# Fitting a two-helix minibinder to a TIGR02265 family protein

An exposed methionine stands out from one helix of this target, a TIGR02265 family protein from Archangiaceae. An arginine lies a turn away, and a loop across the site displays two adjacent phenylalanines.

Target sequence: MAVNDSVGLGGAKADAWERELARRSNLVAERHTVRGMYFNGTLEALRSLGREPLVRRCVEESGESRFLDFFSYPARMHYQMVSTALPALAEEYGGAEEGLRRLGQQVAQRVWGLGVGKVMLSLSPLSPRQLQSALPMAYRTSVSFGEYEVRWMGPCSGRLTLKQDFMPYPFHEGMVKTSLDLWGGRAVRVSGRQTGGLDSECDFWWQ

Starting binder, 81 residues: MSKEEKRKAKKAKELLKKMDEIDELMGKANLKIMKAMGERVKSGDNEHDNKLLDKARKEPFKELAELQAEYNAYQKQLNAL

Backbone model:
């Protein structure tokens, strides 16, 4: 190649995260599943960027004709889709870390848009704290793995602990931020970190 | 359009209709899970309530798995046309 325009900073960072996703995918067992809404949220993220050829490629590589939001699919299939999508997300959002964060936001928007909002609106009004307390339950209904816990550090601040979850922490930062934003948290901030091979935590605050 | 192509098209329409009906039933089963979660959100961070949620969603998850298997069987028939 006469030029290196195919391996810009976004591409180099996507390679590092691609290796991390591959490492995590190798630890996935056949019993591990995620809901179709994770796939559809990922595909919607790509469609919103006008990346229709990549959407088609992701679907073709999965071997599925489409994903139904409430079906369970092999988790490794989703991680492969994320790996295929990540270079484009990194290009659009200025890096793989932000790309994963934006992907997490889109997936959470799908999850909450699938009638969960209607169910929550038909119950008593819920505060952002009450909804955040349910986040471990929401994870358990969406994936077949992992241990999730919220520990409170103040009335509007806390920590989500994720153990044995195969997605890197930036994805979960996006999930947490979008969830709190949708339920009325103001000035929501989330700061995640890796704490082990498949473990992470996300500190969150709102006003 | 040939007689065989018309027969395949009619069968495909039938399979797609059955698959759409299963999709609606899956939505209803998922709604049971979402309602159980919403009821538990009001109770807060009680570890006991989390265990009760896990029990309450066991049957809807089984229902979802059975519906998925049936849907996949129809999809296989559709693909063979």
């Amino acid at each position: 190649m006469a030029v290196n325009d195919s391996v810009g900073l976004g591409g180099a960072k996507a390679d590092a995260w691609e290796r991390e996703l591959a490492r995590r995918s190798n630890l996935v067992a056949e019993r591990h599943t995620v809901r179709g809404m994770y796939f559809n949220g990922t595909l919607e993220a790509l469609r919103s960027l006008g990346r229709e050829p990549l959407v088609r490629r992701c679907v073709e590589e999965s071997g599925e004709s489409r994903f139904l939001d409430f079906f369970s699919y092999p988790a490794r299939m989703h991680y492969q889709m994320v790996s295929t999508a990540l270079p484009a997300l990194a290009e659009e959002y200025g890096g793989a870390e932000e790309g994963l964060r934006r992907l997490g936001q889109q997936v959470a928007q799908r999850v909450w848009g699938l009638g969960v909002g209607k169910v929550m609106l038909s119950l008593s009004p819920l505060s952002p704290r009450q909804l955040q307390s349910a986040l471990p339950m929401a994870y358990r209904t969406s994936v077949s793995f992992g241990e999730y816990e919220v520990r409170w550090m103040g009335p509007c601040s806390g920590r989500l602990t994720l153990k044995q979850d195969f997605m890197p922490y930036p994805f979960h930062e996006g999930m947490v931020k979008t969830s709190l934003d949708l339920w009325g948290g103001r000035a929501v901030r989330v700061s995640g970190r890796q704490t082990g091979g498949l473990d992470s935590e996300c500190d969150f605050w709102w006003q | 359009m040939s007689k065989e192509e018309k027969r395949k098209a009619k069968k495909a329409k039938e399979l797609l209709k059955k698959m759409d009906e299963i999709d609606e039933l899956m939505g209803k089963a998922n709604l049971k899970i979402m309602k159980a979660m919403g009821e538990r959100v009001k109770s807060g961070d009680n570890e006991h309530d989390n265990k009760l949620l896990d029990k309450a969603r066991k049957e809807p998850f089984k229902e979802l798995a059975e519906l998925q298997a049936e849907y996949n069987a129809y999809q296989k028939q559709l693909n063979a046309l």

All structures and binding effects here are computed predictions, and none has been measured. Each mutant is built on and compared with the template, meaning the best design so far. Its swaps carry forward only if it becomes the new template.

## 1. N30V and R57H

Binder N30, on helix 1, rests against target F70. Binder R57, on helix 2, touches target T141 and hydrogen-bonds to the backbone of target R140, despite their like charges. Predicted affinity is far lower. The mutant has no reliable pose, so contacts cannot explain the drop.

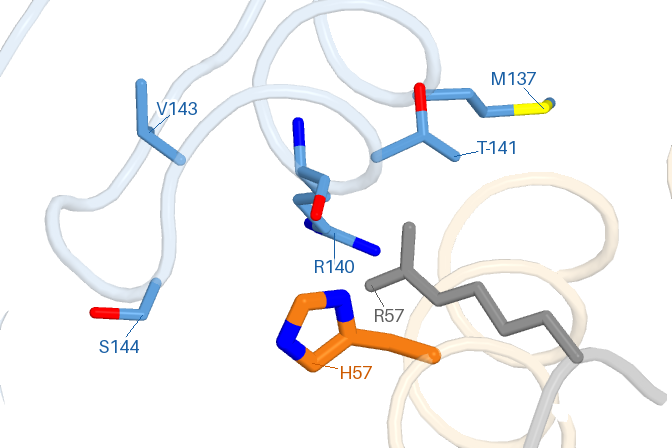
R57H overlaid on the template's pose, with the old side chain gray, the new one orange, and target residues including R140 and T141 blue. The close-ups each come from a single predicted structure, whose polar contacts are dashed; only those that persist from model to model count as bonds in the text.

## 2. D49Y and F61D

On helix 2, binder D49 has no steady partner and F61 leans on target T141. This mutant comes out far ahead in the prediction and becomes the template. Y49 covers target M137, D61 grazes target R35, and binder N50 now meets target R140. An aromatic ring suits methionine and an acid suits the nearby arginine, so either swap could be responsible.

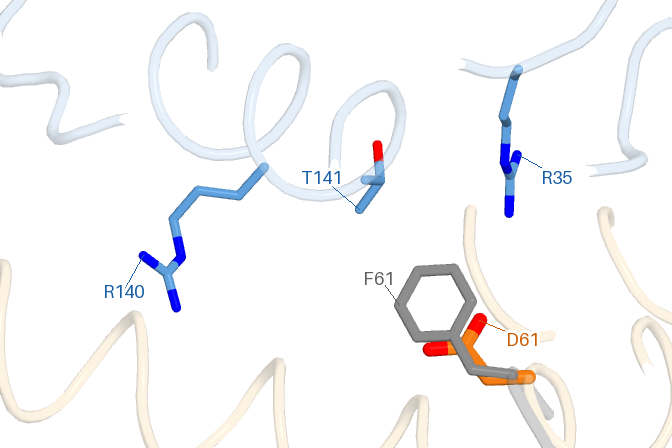
F61D with target R35, R140 and T141.

## 3. I33R and Q68M

Binder I33, on helix 1, touches target T141. On helix 2, Q68 lies against target F71 and hydrogen-bonds to the target's S72 backbone. The pair is predicted to diminish binding sharply. No dependable pose emerges, though burying a charge and removing a hydrogen bond are both plausible costs.

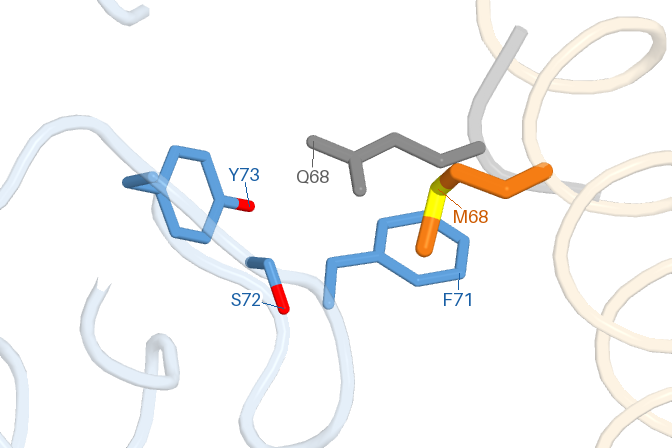
Q68M overlaid on the template's pose, beside target F71, S72 and Y73.

## 4. M26W and K42T

On helix 1, binder M26 nestles among target L68, F70 and F71, while K42 just brushes target L126. The mutant falls far behind in the prediction. Its placement is uncertain, so crowding by the bulky tryptophan is only a guess.

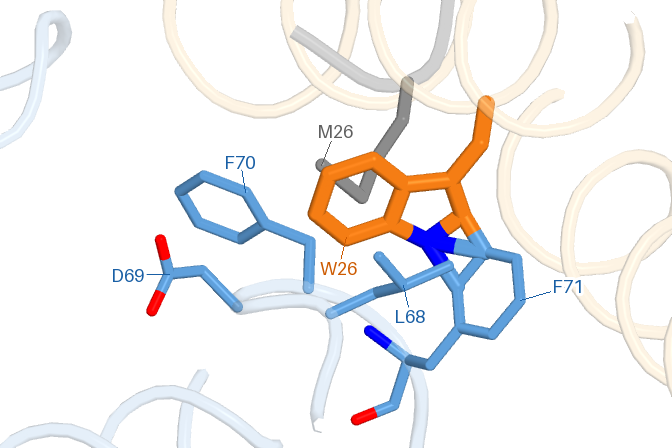
M26W with target L68, F70 and F71.

## 5. M37Y and Y49V

Binder M37, on helix 1, contacts target M137 and T141, and binder Y49 shares that same methionine. Predicted affinity ends up much lower. Y37 reaches target M120, A134 and M137, but V49 has no steady contact, and binder D23 loses its salt bridge to target R66. Valine is probably too short to replace the ring, although Y37 may also disturb the fit.

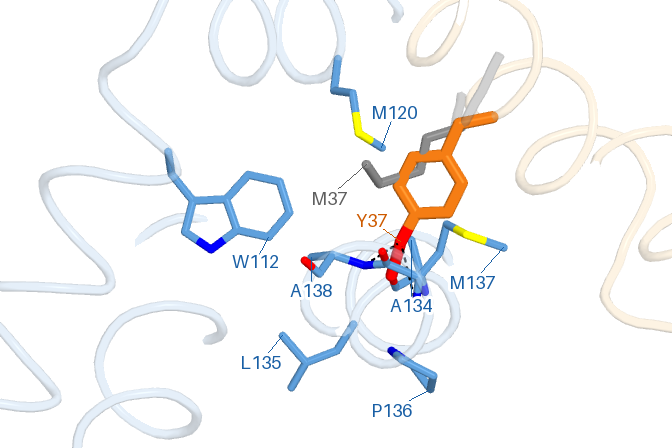
M37Y among target M120, A134 and M137.

## 6. N30D and R57K

In the template, binder N30 hydrogen-bonds to target R35 and touches target F70, while binder R57 holds the target's R140 backbone and T141. These swaps are predicted to diminish binding. D30 gains a salt bridge with target R35, but K57 keeps only the T141 contact, and binder I33 loses its own. The new ion pair apparently does not repay the losses.

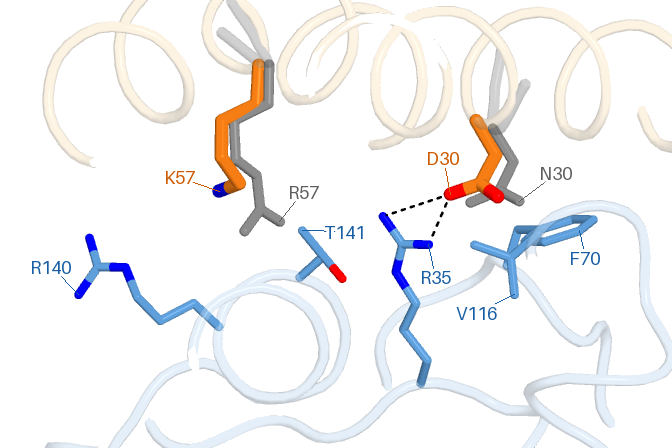
N30D and R57K with target R35, F70, R140 and T141.

## 7. D54G and L64I

On helix 2, binder D54 forms a salt bridge with target R140, and binder L64 skims target R35, F70 and F71. The prediction puts this mutant far behind. G54 has no steady partner, I64 only grazes target R35, and several helix 1 contacts go too. Losing the bridge while adding a helix-weakening glycine is a likely cause.

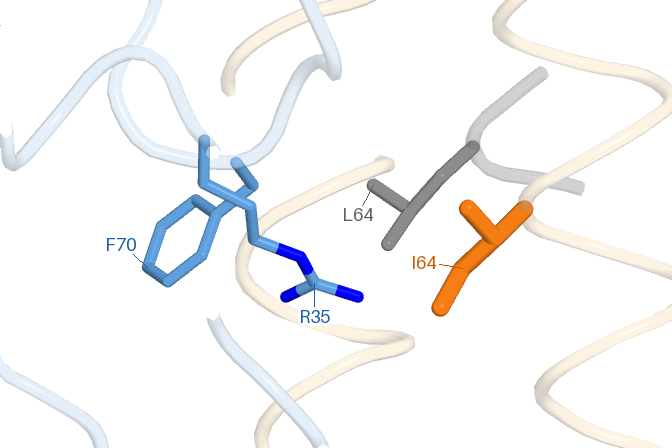
L64I near target R35 and F70.

## 8. D23N and L53R

Binder D23, on helix 1, pairs with target R66, and binder L53, on helix 2, sits against target M137. Predicted affinity is far lower than the template's. No trustworthy pose results. Possibly arginine is unwelcome on a nonpolar patch near target R140, and the neutral amide cannot replace a salt bridge.

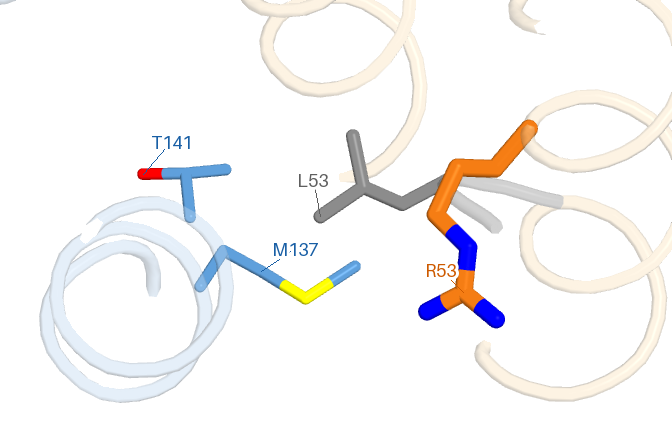
L53R with target M137 and T141.

## 9. L31E and Y49T

Binder L31, on helix 1, touches target V116, while binder Y49 covers target M137. Together the swaps are predicted to diminish binding greatly. The pose is too uncertain to read, but both put more polar groups where the template meets greasy surface, which may be the trouble.

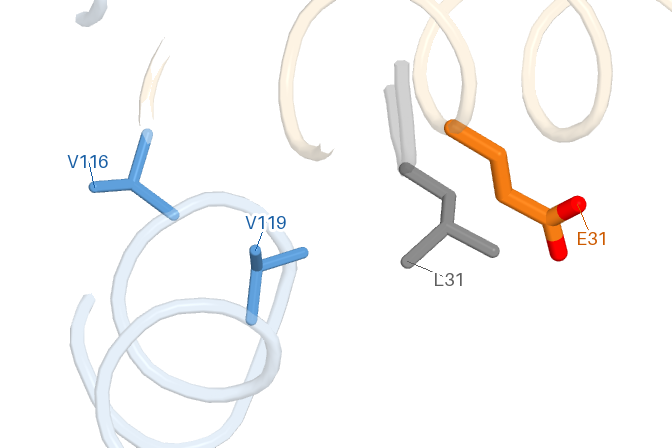
L31E beside target V116 and V119.

## 10. K42R and L67V

Binder K42 lightly touches target L126, and binder L67, on helix 2, contacts target F71. The mutant comes out far behind in the prediction. R42 grazes target L123 and V67 still meets F71. Elsewhere, binder Y49 leaves target M137 and binder D23 loses target R66, suggesting a shifted fit that the local contacts do not explain.

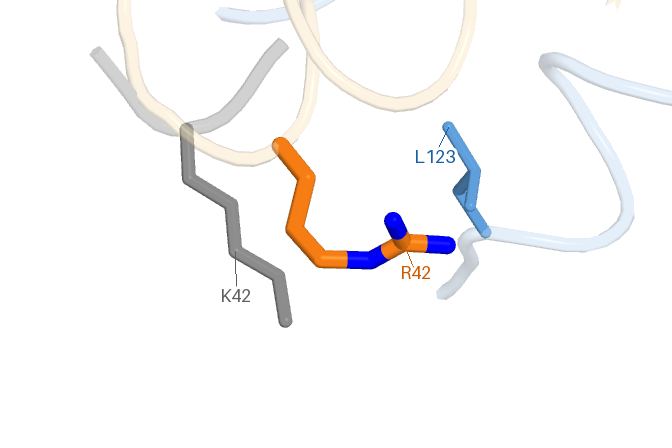
K42R near target L123, with the old binder overlaid on the new pose.

## 11. L31A and N72R

Binder L31 lies against target V116, whereas binder N72, late in helix 2, has no steady contact. Predicted affinity is higher, and this becomes the template. R72 forms a salt bridge with target E64 and lies along target F71, while A31 just reaches target V119. Arginine's charged tip and long stem plausibly help, though the swaps are not tested apart.

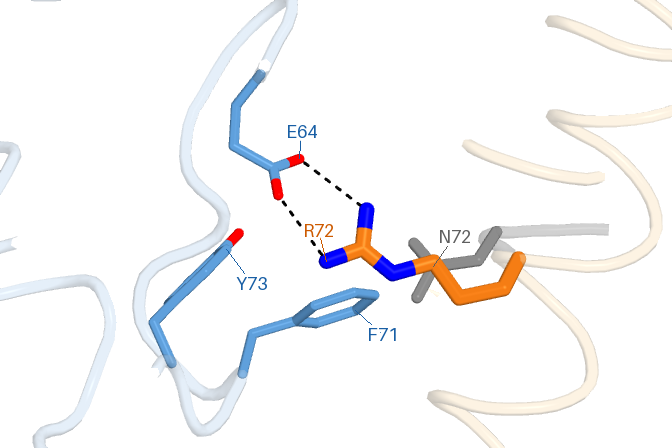
N72R with target E64, F71 and Y73.

## 12. M37F and R57M

Binder M37 now sits among target M120, M137 and A138, and binder R57 still bonds to the target's R140 backbone. This one lands behind in the prediction. F37 spreads onto target W112, V116 and A134 as well, but M57 cannot make the hydrogen bond, and binder M34 and Y49 lose contacts. The ring may gain surface at its neighbours' expense.

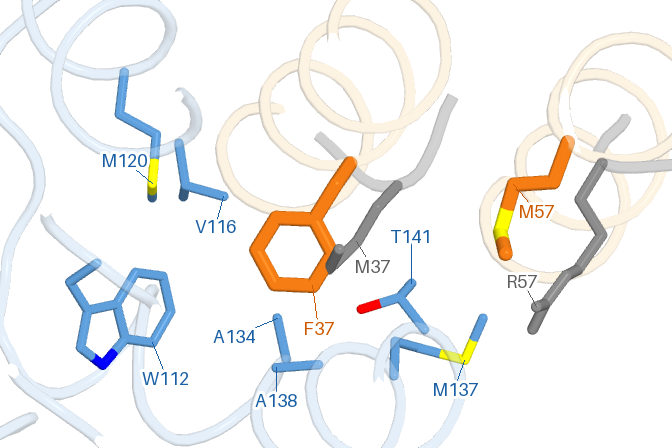
M37F and R57M with target W112, M120, M137 and T141.

## 13. Y49F and R57K

Binder Y49 covers target M137 and now hydrogen-bonds to the target's S133 backbone, as binder R57 does to the R140 backbone. Predicted affinity is about unchanged, so the template stays. F49 keeps target M137, while K57 only skims target R140 and T141. Both hydrogen bonds vanish, suggesting that neither is essential here and that position 49 mainly supplies a ring.

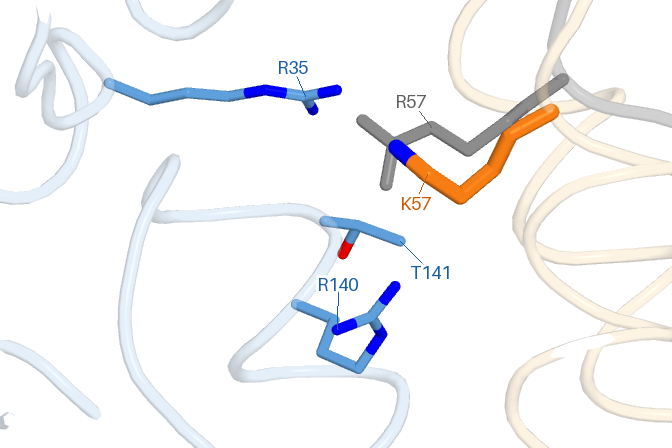
R57K near target R35, R140 and T141.

## 14. N30H and R40I

On helix 1, binder N30 touches target F70, and binder R40 hardly reaches target M137. The swaps are predicted to boost binding, and both join the template. H30 contacts target M37 as well as F70, I40 settles on target M137, and binder K42 gains a hydrogen bond to target S124. Better coverage of either methionine could account for the gain.

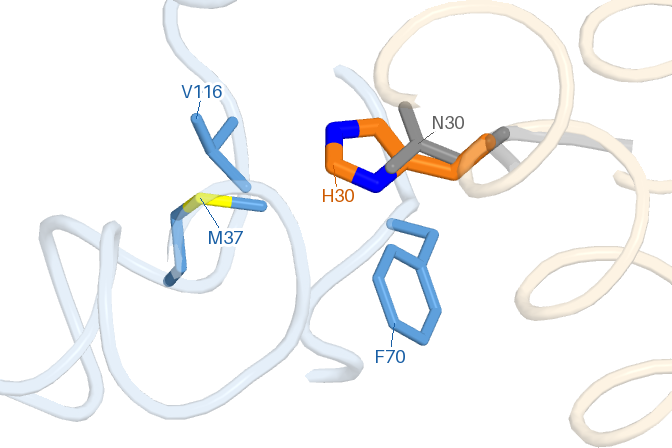
N30H with target M37, F70 and V116.

## 15. R57L and Q68Y

Binder R57 and Q68 hydrogen-bond to the target backbone at R140 and S72, respectively. Predicted affinity is much lower. L57 makes only glancing contact, and Y68 keeps target F71 but loses the bond to S72. Since mutant 13 tolerates losing the bond from position 57, the likelier costs are the change at 68 or leucine's shorter, nonpolar side chain.

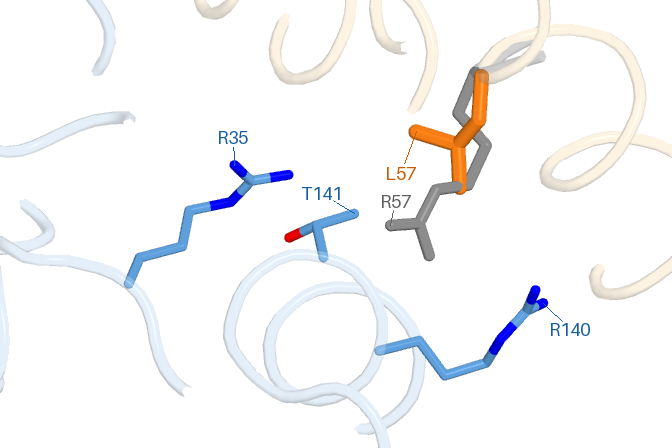
R57L near target R35, R140 and T141.

## 16. K35L and N50D

Binder K35, on helix 1, rests on target V119, and binder N50, on helix 2, on target R140. The mutant comes out about level in the prediction and is not kept. D50 adds a salt bridge to target R140, while L35 has no steady contact. The effects may cancel, or both may be small.

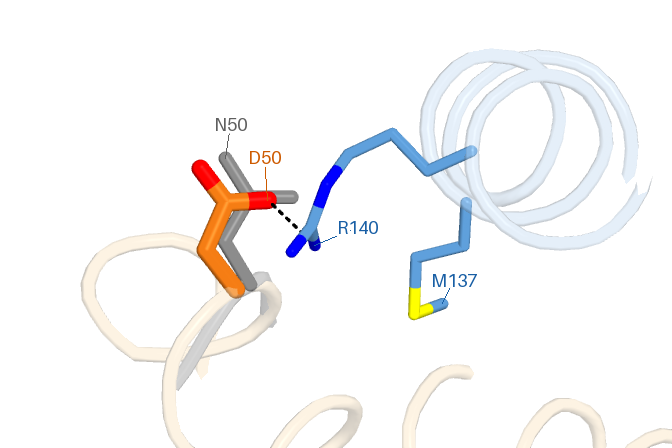
N50D with target M137 and R140.

## What the predictions favor

The best design overall is mutant 14, far ahead of the start in the prediction. It carries N30H, L31A, R40I, D49Y, F61D and N72R.

Final sequence: MSKEEKRKAKKAKELLKKMDEIDELMGKAHAKIMKAMGEIVKSGDNEHYNKLLDKARKEPDKELAELQAEYRAYQKQLNAL

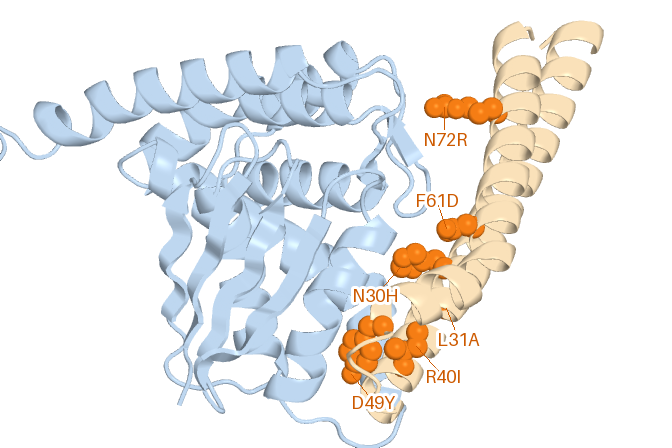
The final complex, with the target pale blue, the binder pale orange and side chains that differ from the start as orange spheres.

Because the swaps come in pairs, each position's preference is an inference. Around target M137, the predictions favor a nonpolar cluster of binder M37, I40 and L53, plus tyrosine or phenylalanine at 49. Target F70 and F71 are met by binder M26, H30, Q68 and Y71, with the glutamine also bonding to the backbone. Complementary charges complete the final model: binder D54 pairs with target R140, D61 with target R35, R72 with target E64, and D20 with target R66. Binder position 57 seems to suit a long, basic side chain, with lysine tolerated in one of two pairings.

The predictions disfavor mutants with large rings at binder positions 26, 37 or 68, short side chains at 49, glycine at 54, or charges replacing the nonpolar residues at 31, 33 and 53.